Engineer: A glutamate on a helix of our target, 4-carboxymuconolactone decarboxylase from Pseudomonadota, is held between aromatic side chains of an antibody Fv.

The target sequence: MVNNPGHQAFGDFAPAAADFTDRVLFGEVWERPQLNSRDRSLITITNLVSQYRINELGFHIKKGIENGLSKEEIIEVITHLAFYAGWPAAMSALNIAKNVFKDLDI

The starting Fv: VH: QVQLRESGPGLVKPSQTLSLTCTVSGDSISKKSGLWNWIRQRPGRGLEWIGYIFGRDTINYNPSLRSRIAISLETAKNQLSLRLSSVSAADTAIYYCARQDQLKGKKYHGLAFGFWGQGTLVTVSS VL: DIQMTQSPSSLSASVGDRVTITCRASHNNYNELNWYQQKPGKAPKLLIYAASNLQSGVPSRFSGSGSRTDFTLTISSLQPEDFAAYYCQQKGSIQITFGQGTRLEIK

Predicted complex (target, then binder):
């Protein structure tokens, strides 16, 4: 099956939002050449950590690994953000990252 | 040491489904951060990426083959599978499984195919 | 769509020559370009990753350079075992793309 995270999450419930997620966000925005996919993941993870977006963070940490961020780089990003986004946000993000790495066996 | 080996039928008839298996030894296929890929090479031609699976459930396919490809893991057997439906002579190729890994670099890290199987020839013919 | 153009498509050279193969990407993908060697009847072998990093076990006569859209693989002094096909490769967010290949032959 083709990777369709918007459809998998909300295809039957919210078909337009699912289509925009898969076709526009991941199919067009993430494929634009001005930034590579690695940097796009880094920016997205940073924003989700800083805004306490726990529900979306795990998916994007995994996508960061897929796009070439290392485990060590992701931990460093979160550690750095403790000093700019706050310690509770960073601690929550570390717990999410720990679970993602465990699931990937890394 | 990680080793990959492709297996499957050497001959497939047109319009049938090509099915291949990649057996992995020396590591677990289901819990690694590597991207597990299928790549093919028509006789006398260049390399063509087919698709990959990452983790247990993230799958991406070459858009030109997307409607005909299914890639899956058989974790109990530590195997990566490829199914390619509705084959024609254009699908005659050597099929490789390969793993992309993140490699530490001096200036930049990179994702690269560090591990390849030996390849298996599949001929599509009547 | 990432497209990769290798030049030349084939090349004849003598042992001891300096050989240069180029790869041009249609999109800036920074330094996420890899080089592979493939000998007849064998699987490809990684030579260079992330534009300029030499893979373990690859002789130092191989080097990679370039960035953004223009990349070069150089063999400083060609050896008999270097006659092979060479491929560049990049990954975007989804797609993985190989160059068309460069066949390096003995003169």
């Amino acid at each position: 099956m083709v990777n369709n995270p918007g459809h998998q999450a909300f295809g039957d419930f919210a078909p337009a939002a699912a289509d925009f997620t898969d076709r526009v966000l991941f199919g067009e925005v993430w494929e634009r050449p001005q930034l590579n996919s690695r940097d796009r993941s880094l920016i997205t993870i940073t924003n989700l950590v800083s805004q306490y977006r726990i529900n979306e963070l795990g998916f994007h940490i995994k996508k960061g690994i897929e796009n070439g961020l290392s485990k060590e780089e992701i931990i460093e990003v979160i550690t750095h953000l403790a000093f700019y986004a706050g310690w509770p946000a960073a601690m929550s993000a570390l717990n999410i990252a720990k679970n993602v790495f465990k699931d990937l066996d890394i | 040491q990680v080793q990959l080996r492709e297996s499957g039928p050497g001959l497939v008839k047109p319009s049938q489904t090509l099915s291949l298996t990649c057996t992995v030894s020396g590591d677990s296929i289901s819990k690694k951060s590597g991207l597990w890929n299928w790549i093919r090479q028509r006789p006398g031609r260049g390399l063509e990426w087919i698709g990959y699976i990452f983790g247990r459930d993230t799958i991406n396919y070459n858009p030109s083959l997307r409607s005909r490809i299914a890639i899956s893991l058989e974790t109990a057997k530590n195997q990566l599978s490829l199914r390619l439906s509705s084959v024609s002579a254009a699908d005659t190729a050597i099929y490789y499984c390969a793993r992309q890994d993140q490699l530490k670099g001096k200036k930049y890290h990179g994702l690269a195919f560090g591990f390849w199987g030996q390849g298996t020839l599949v001929t599509v013919s009547s | 769509d990432i497209q990769m153009t290798q030049s030349p498509s084939s090349l004849s050279a003598s042992v001891g020559d300096r050989v240069t193969i180029t790869c041009r990407a249609s999109h800036n993908n920074y330094n996420e370009l890899n080089w592979y060697q493939q000998k007849p009847g064998k699987a490809p072998k990684l030579l260079i990753y992330a534009a300029s990093n030499l893979q373990s076990g690859v002789p130092s006569r191989f080097s990679g350079s370039g960035s953004r859209t223009d990349f070069t693989l150089t063999i400083s002094s060609l050896q008999p075992e270097d006659f092979a096909a060479y491929y560049c490769q990049q990954k975007g967010s989804i797609q993985i793309t190989f160059g068309q290949g460069t066949r390096l032959e003995i003169k």

Numbering is sequential along the heavy chain (HC) and light chain (LC). What surrounds that glutamate?

Analyst: It is target E66, which hydrogen-bonds to HC Y52 and N60 and lies against HC F54. The LC meets the target from E31 to N36. The structures and outcomes here are all computational, predicted from modelled interfaces rather than measured.

Engineer: What happens with HC F54I/R56K and LC H27F/S93H?

Analyst: The variant ranks far lower than the start, with no reliable pose. HC F54 covers target K62, I65, E66 and L104, while LC S93 hydrogen-bonds to target E31. Losing the ring or the small hydroxyl could matter, but the edits can't be separated.

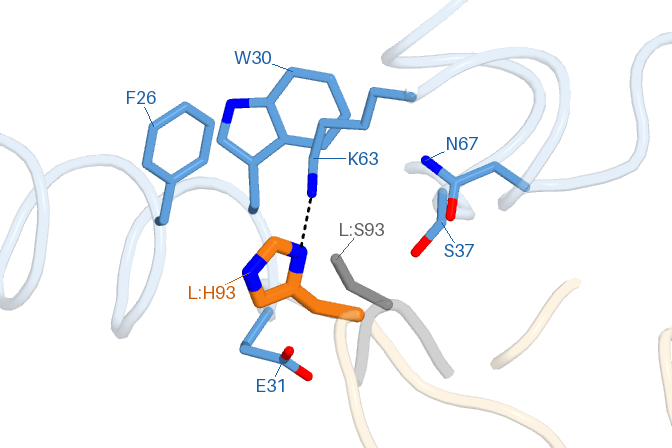
LC S93H near target W30, E31 and S37, with the old side chain gray, the new one orange and target residues blue. These views use one predicted model apiece and draw its polar contacts as dashes; the text follows the consensus of the predictions, so the two can differ.

Engineer: And HC R56F/D57S with LC Y30S/S93K?

Analyst: The calculation strongly disfavors it, and its placement is uncertain. Serine cannot keep HC D57's salt bridge to target K62, and offers less surface than LC Y30 lays against target L35 and N36.

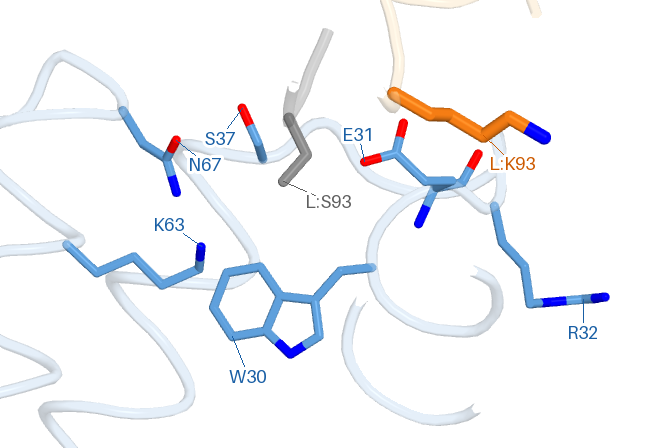
LC S93K with target W30, E31 and S37, overlaid on the earlier pose.

Engineer: How does HC S33R/F54I/G55S/N60H fare?

Analyst: It ranks much worse, without a dependable pose. Besides removing the HC F54 ring, it replaces HC N60, a partner of target E66, and puts a long arginine where HC S33 rests on target I106. Crowding is possible.

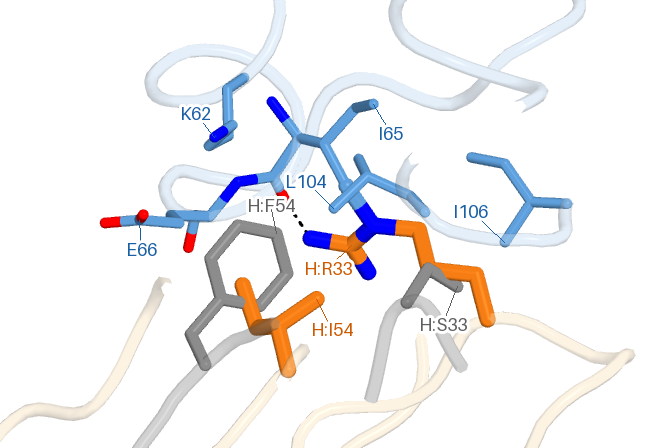
HC F54I and S33R with target K62, I65, E66, L104 and I106.

Engineer: What about HC T58Y with LC G92N?

Analyst: This also ranks far lower, and no convincing pose emerges. HC T58 only grazes target N3, K62 and E66, and LC G92 grazes target S37. Such faint contacts don't explain the drop.

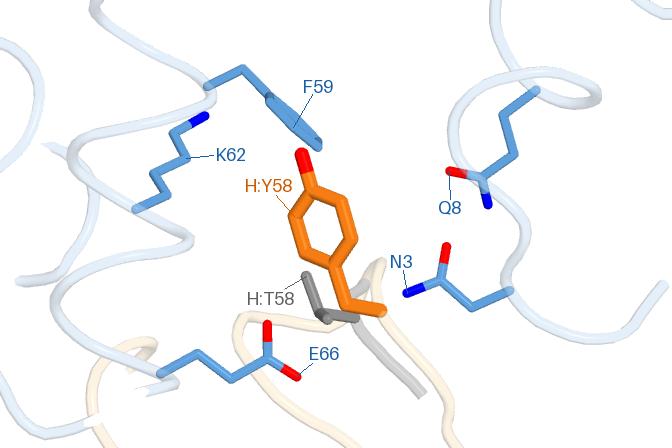
HC T58Y among target N3, K62 and E66.

Engineer: Take HC F54V/R56T with LC G92E.

Analyst: It is heavily disfavored, with its docking unresolved. HC R56 and LC G92 have little contact to lose. My inference is that valine is too short to span the helix face that HC F54 covers.

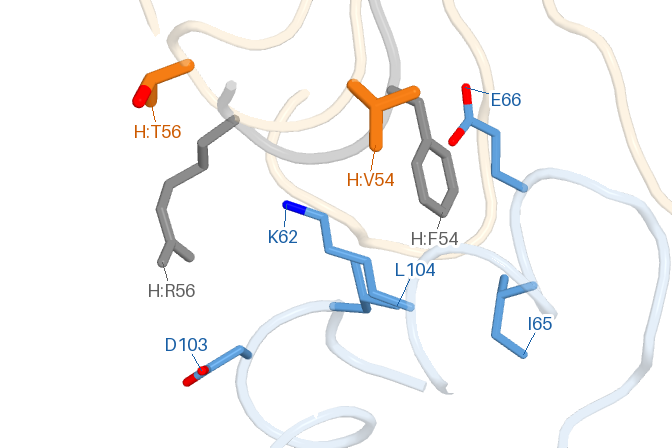
HC F54V/R56T with target K62, I65, E66 and D103, overlaid on the earlier pose.

Engineer: And HC K32I/F54H/Q102Y with LC E32G?

Analyst: It ranks far below the start and has no trustworthy pose. Histidine is smaller and more polar than HC F54. The edits also remove side chains that hydrogen-bond to the target: HC Q102 to the G68 backbone, and LC E32 to N36.

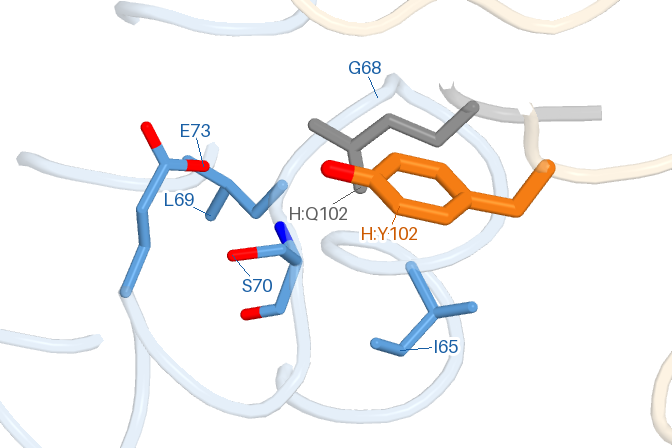
HC Q102Y beside target G68, L69 and S70.

Engineer: What does HC G55N with LC Y30H do?

Analyst: It ranks higher and becomes the best design so far. HC N55 packs against target L104, which glycine hardly reached. LC H30 gives up tyrosine's contacts with target Q34, L35 and N36 to hydrogen-bond with target D39. Elsewhere, HC N60 loses its bond to target E66. Either edit could supply the gain, and both carry forward.

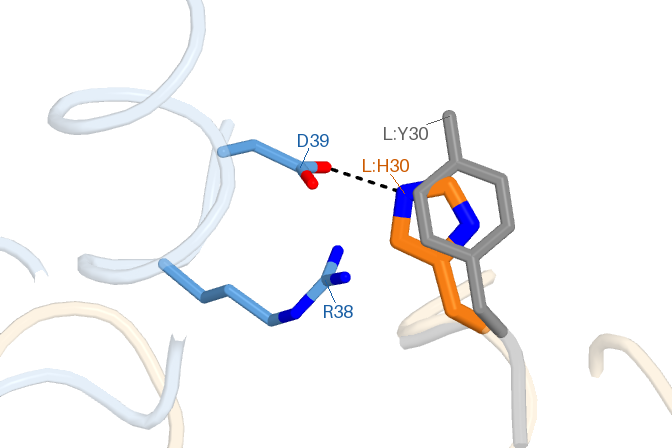
LC Y30H with target R38 and D39, the old binder overlaid on the new pose.

Engineer: From there, HC K32W with LC H27G/H30K/S93Q?

Analyst: That ranks much worse than the best design so far, and the model cannot place it reliably. LC H30 was bonded to target D39, and LC S93 to the target E31 backbone. Longer side chains may not fit those bonds, and tryptophan at HC 32 may crowd target L104 and D105.

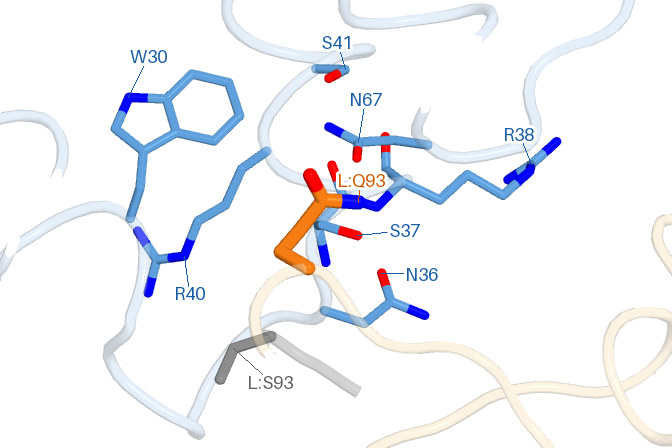
LC S93Q near target W30, N36 and S37, overlaid on the earlier pose.

Engineer: How about HC F54E/I59D?

Analyst: The calculation disfavors it sharply, leaving the pose in doubt. Both edits turn hydrophobic side chains into acids, one facing target I65 and E66, the other target V2. Lost packing and repulsion from E66 are plausible causes.

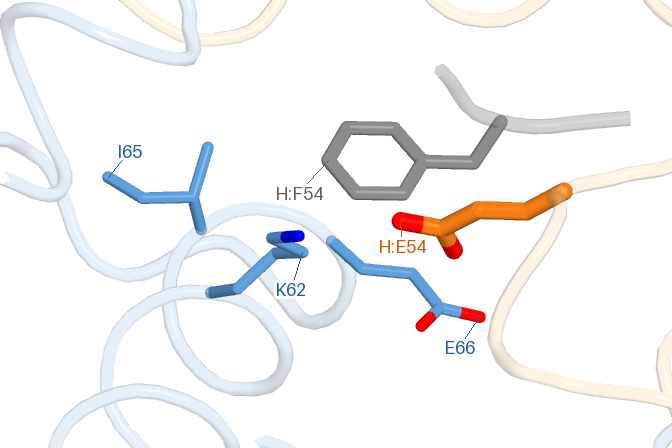
HC F54E with target K62, I65 and E66, overlaid on the earlier pose.

Engineer: And HC K32A/I59H with LC S93K?

Analyst: It ranks far lower, with no settled pose. HC K32 lay on target L104 and D105, and HC I59 on target V2. Lysine at LC 93 might seem to suit target E31, but the serine was bonding to its backbone, where fit may matter more than charge.

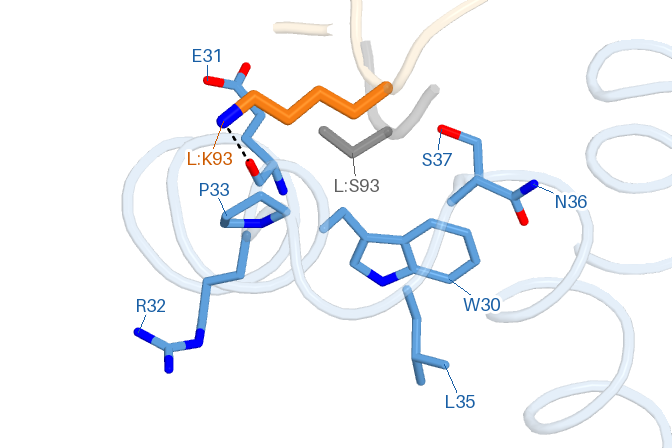
LC S93K beside target E31, R32 and P33.

Engineer: What of HC K32Q/Q102M with LC H27I/G92E?

Analyst: This one ranks worse. HC M102 touches target G68 and S70 but cannot make glutamine's hydrogen bond to the target L69 backbone. LC E92 trades backbone bonds with target S37 for contact with N36, and HC Q32 keeps target L104 but loses D105. LC I27's closer packing on target P33 apparently doesn't compensate.

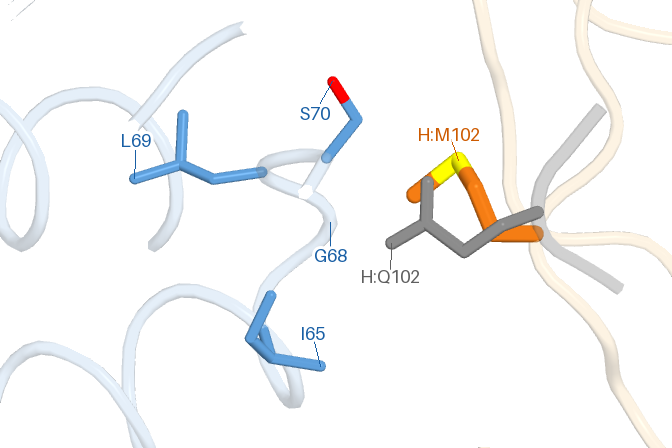
HC Q102M with target I65, G68, L69 and S70.

Engineer: Then HC K32G/G110R with LC G92T?

Analyst: The calculation favors it, so all three edits join the best design so far. The pose shifts. HC G32 makes a backbone-to-backbone hydrogen bond with target L104 in place of lysine's packing, and LC T92 bonds to target E31 instead of S37. HC R110 comes near target R38, where glycine had no lasting contact. Those like charges should repel, so the gain may come despite that edit.

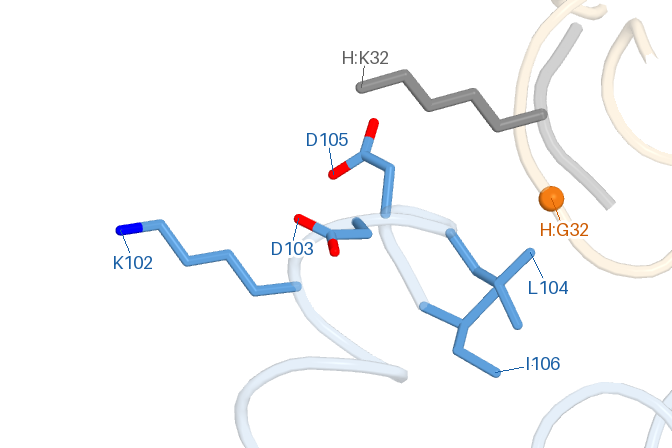
HC K32G beside target L104, D105 and I106.

Engineer: What about HC N55Q/I59T/Y108G with LC I94S?

Analyst: It ranks better, and these edits are kept too. The longer HC Q55 hydrogen-bonds to the target L104 backbone, while LC S94 adds a hydroxyl bond to target E31. HC T59 touches target V2, losing the backbone bond to N3. HC G108 largely withdraws from target R38, which HC H109 and R110 now engage. The new bonds may outweigh the losses, which include LC T92's bond to E31.

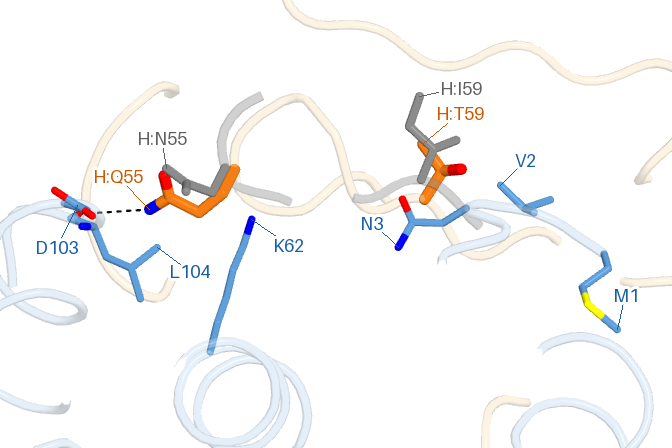
HC N55Q/I59T with target V2, N3, K62 and L104.

Engineer: And HC K31E/G32D?

Analyst: It falls far lower in the ranking. HC K31 rested on target D105, but glutamate makes no lasting contact. HC D32 loses glycine's backbone bond to target L104 and only brushes D105 and I106. The added acids probably repel this acidic tail.

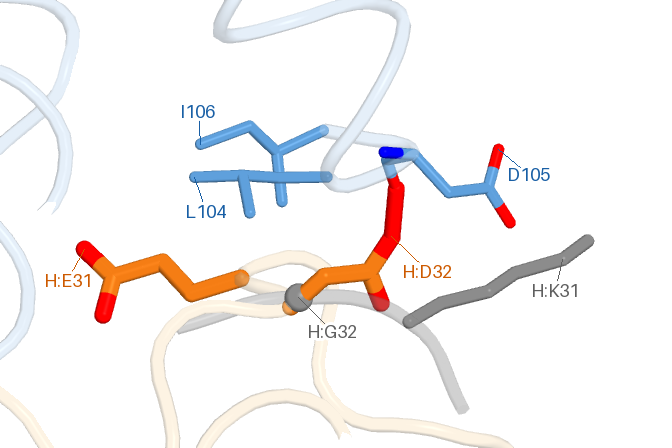
HC K31E/G32D with target L104, D105 and I106, the old binder overlaid on the new pose.

Engineer: How does HC G108L with LC K91Y compare?

Analyst: It is strongly disfavored. Old and new residues alike only skim the target, near R38 and E73 for the HC edit and E66 and N67 for the LC edit. HC H109 loses its bond to target R38 and LC H30 its bond to target P33. The bulk may disturb neighboring loops, though the direct contacts explain little.

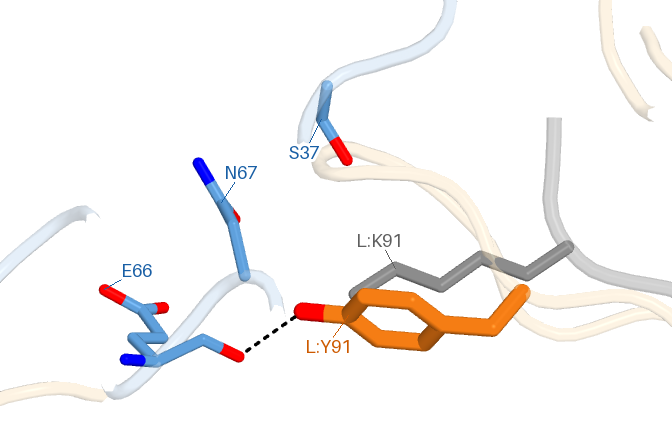
LC K91Y near target S37, E66 and N67.

Engineer: And HC L35W/Y52D/R110A with LC E32R?

Analyst: It ranks much worse, with no credible pose. An acid replaces HC Y52, a hydrogen-bond donor to target E66, and LC E32's bond to target N36 is put at risk. Any relief from removing HC R110 beside target R38 is hidden among the other edits.

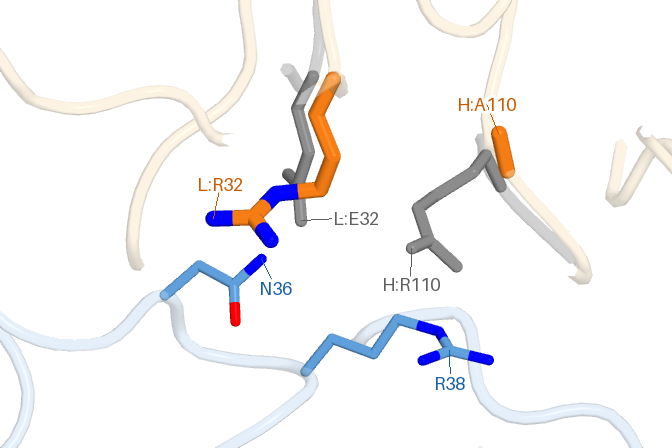
LC E32R and HC R110A with target N36 and R38, overlaid on the earlier pose.

Engineer: Which design is best overall?

Analyst: The one carrying HC K32G/G55Q/I59T/Y108G/G110R and LC Y30H/G92T/I94S. It ranks far higher than the start, and its predicted interface is moderately confident.

Its sequence: VH: QVQLRESGPGLVKPSQTLSLTCTVSGDSISKGSGLWNWIRQRPGRGLEWIGYIFQRDTTNYNPSLRSRIAISLETAKNQLSLRLSSVSAADTAIYYCARQDQLKGKKGHRLAFGFWGQGTLVTVSS VL: DIQMTQSPSSLSASVGDRVTITCRASHNNHNELNWYQQKPGKAPKLLIYAASNLQSGVPSRFSGSGSRTDFTLTISSLQPEDFAAYYCQQKTSSQITFGQGTRLEIK

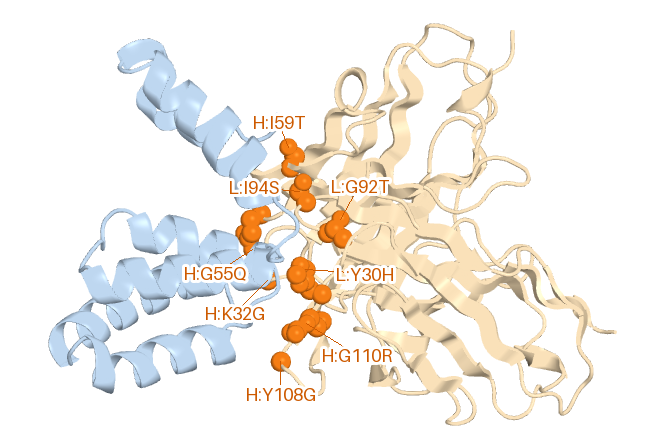
The final complex, with the target pale blue, the binder pale orange and side chains that differ from the start as orange spheres.

Engineer: So what does this target want from a binder?

Analyst: No edit appears alone, so the advice rests on patterns. On the target's K62 to E66 helix face, the predictions favor tyrosine at HC 52 for E66, phenylalanine at HC 54 for packing, and aspartate at HC 57 for K62. Every variant replacing HC F54 ranks far lower.

Elsewhere they largely favor hydrogen bonds to the target's backbone. Glycine at HC 32 and glutamine at HC 55 hold L104, with HC K31 beside D105. Glutamine at HC 102 reaches I65 and L69, and HC H109 engages R38 and E73. On the LC, small hydroxyl side chains at 93 and 94 suit target E31, LC H30 now bonds to the target P33 backbone, and LC E32 pairs with target N36.

The predictions argue against acids facing target E66 or D105, larger side chains at LC 93, and trading HC Q102's amide for a hydrophobic group.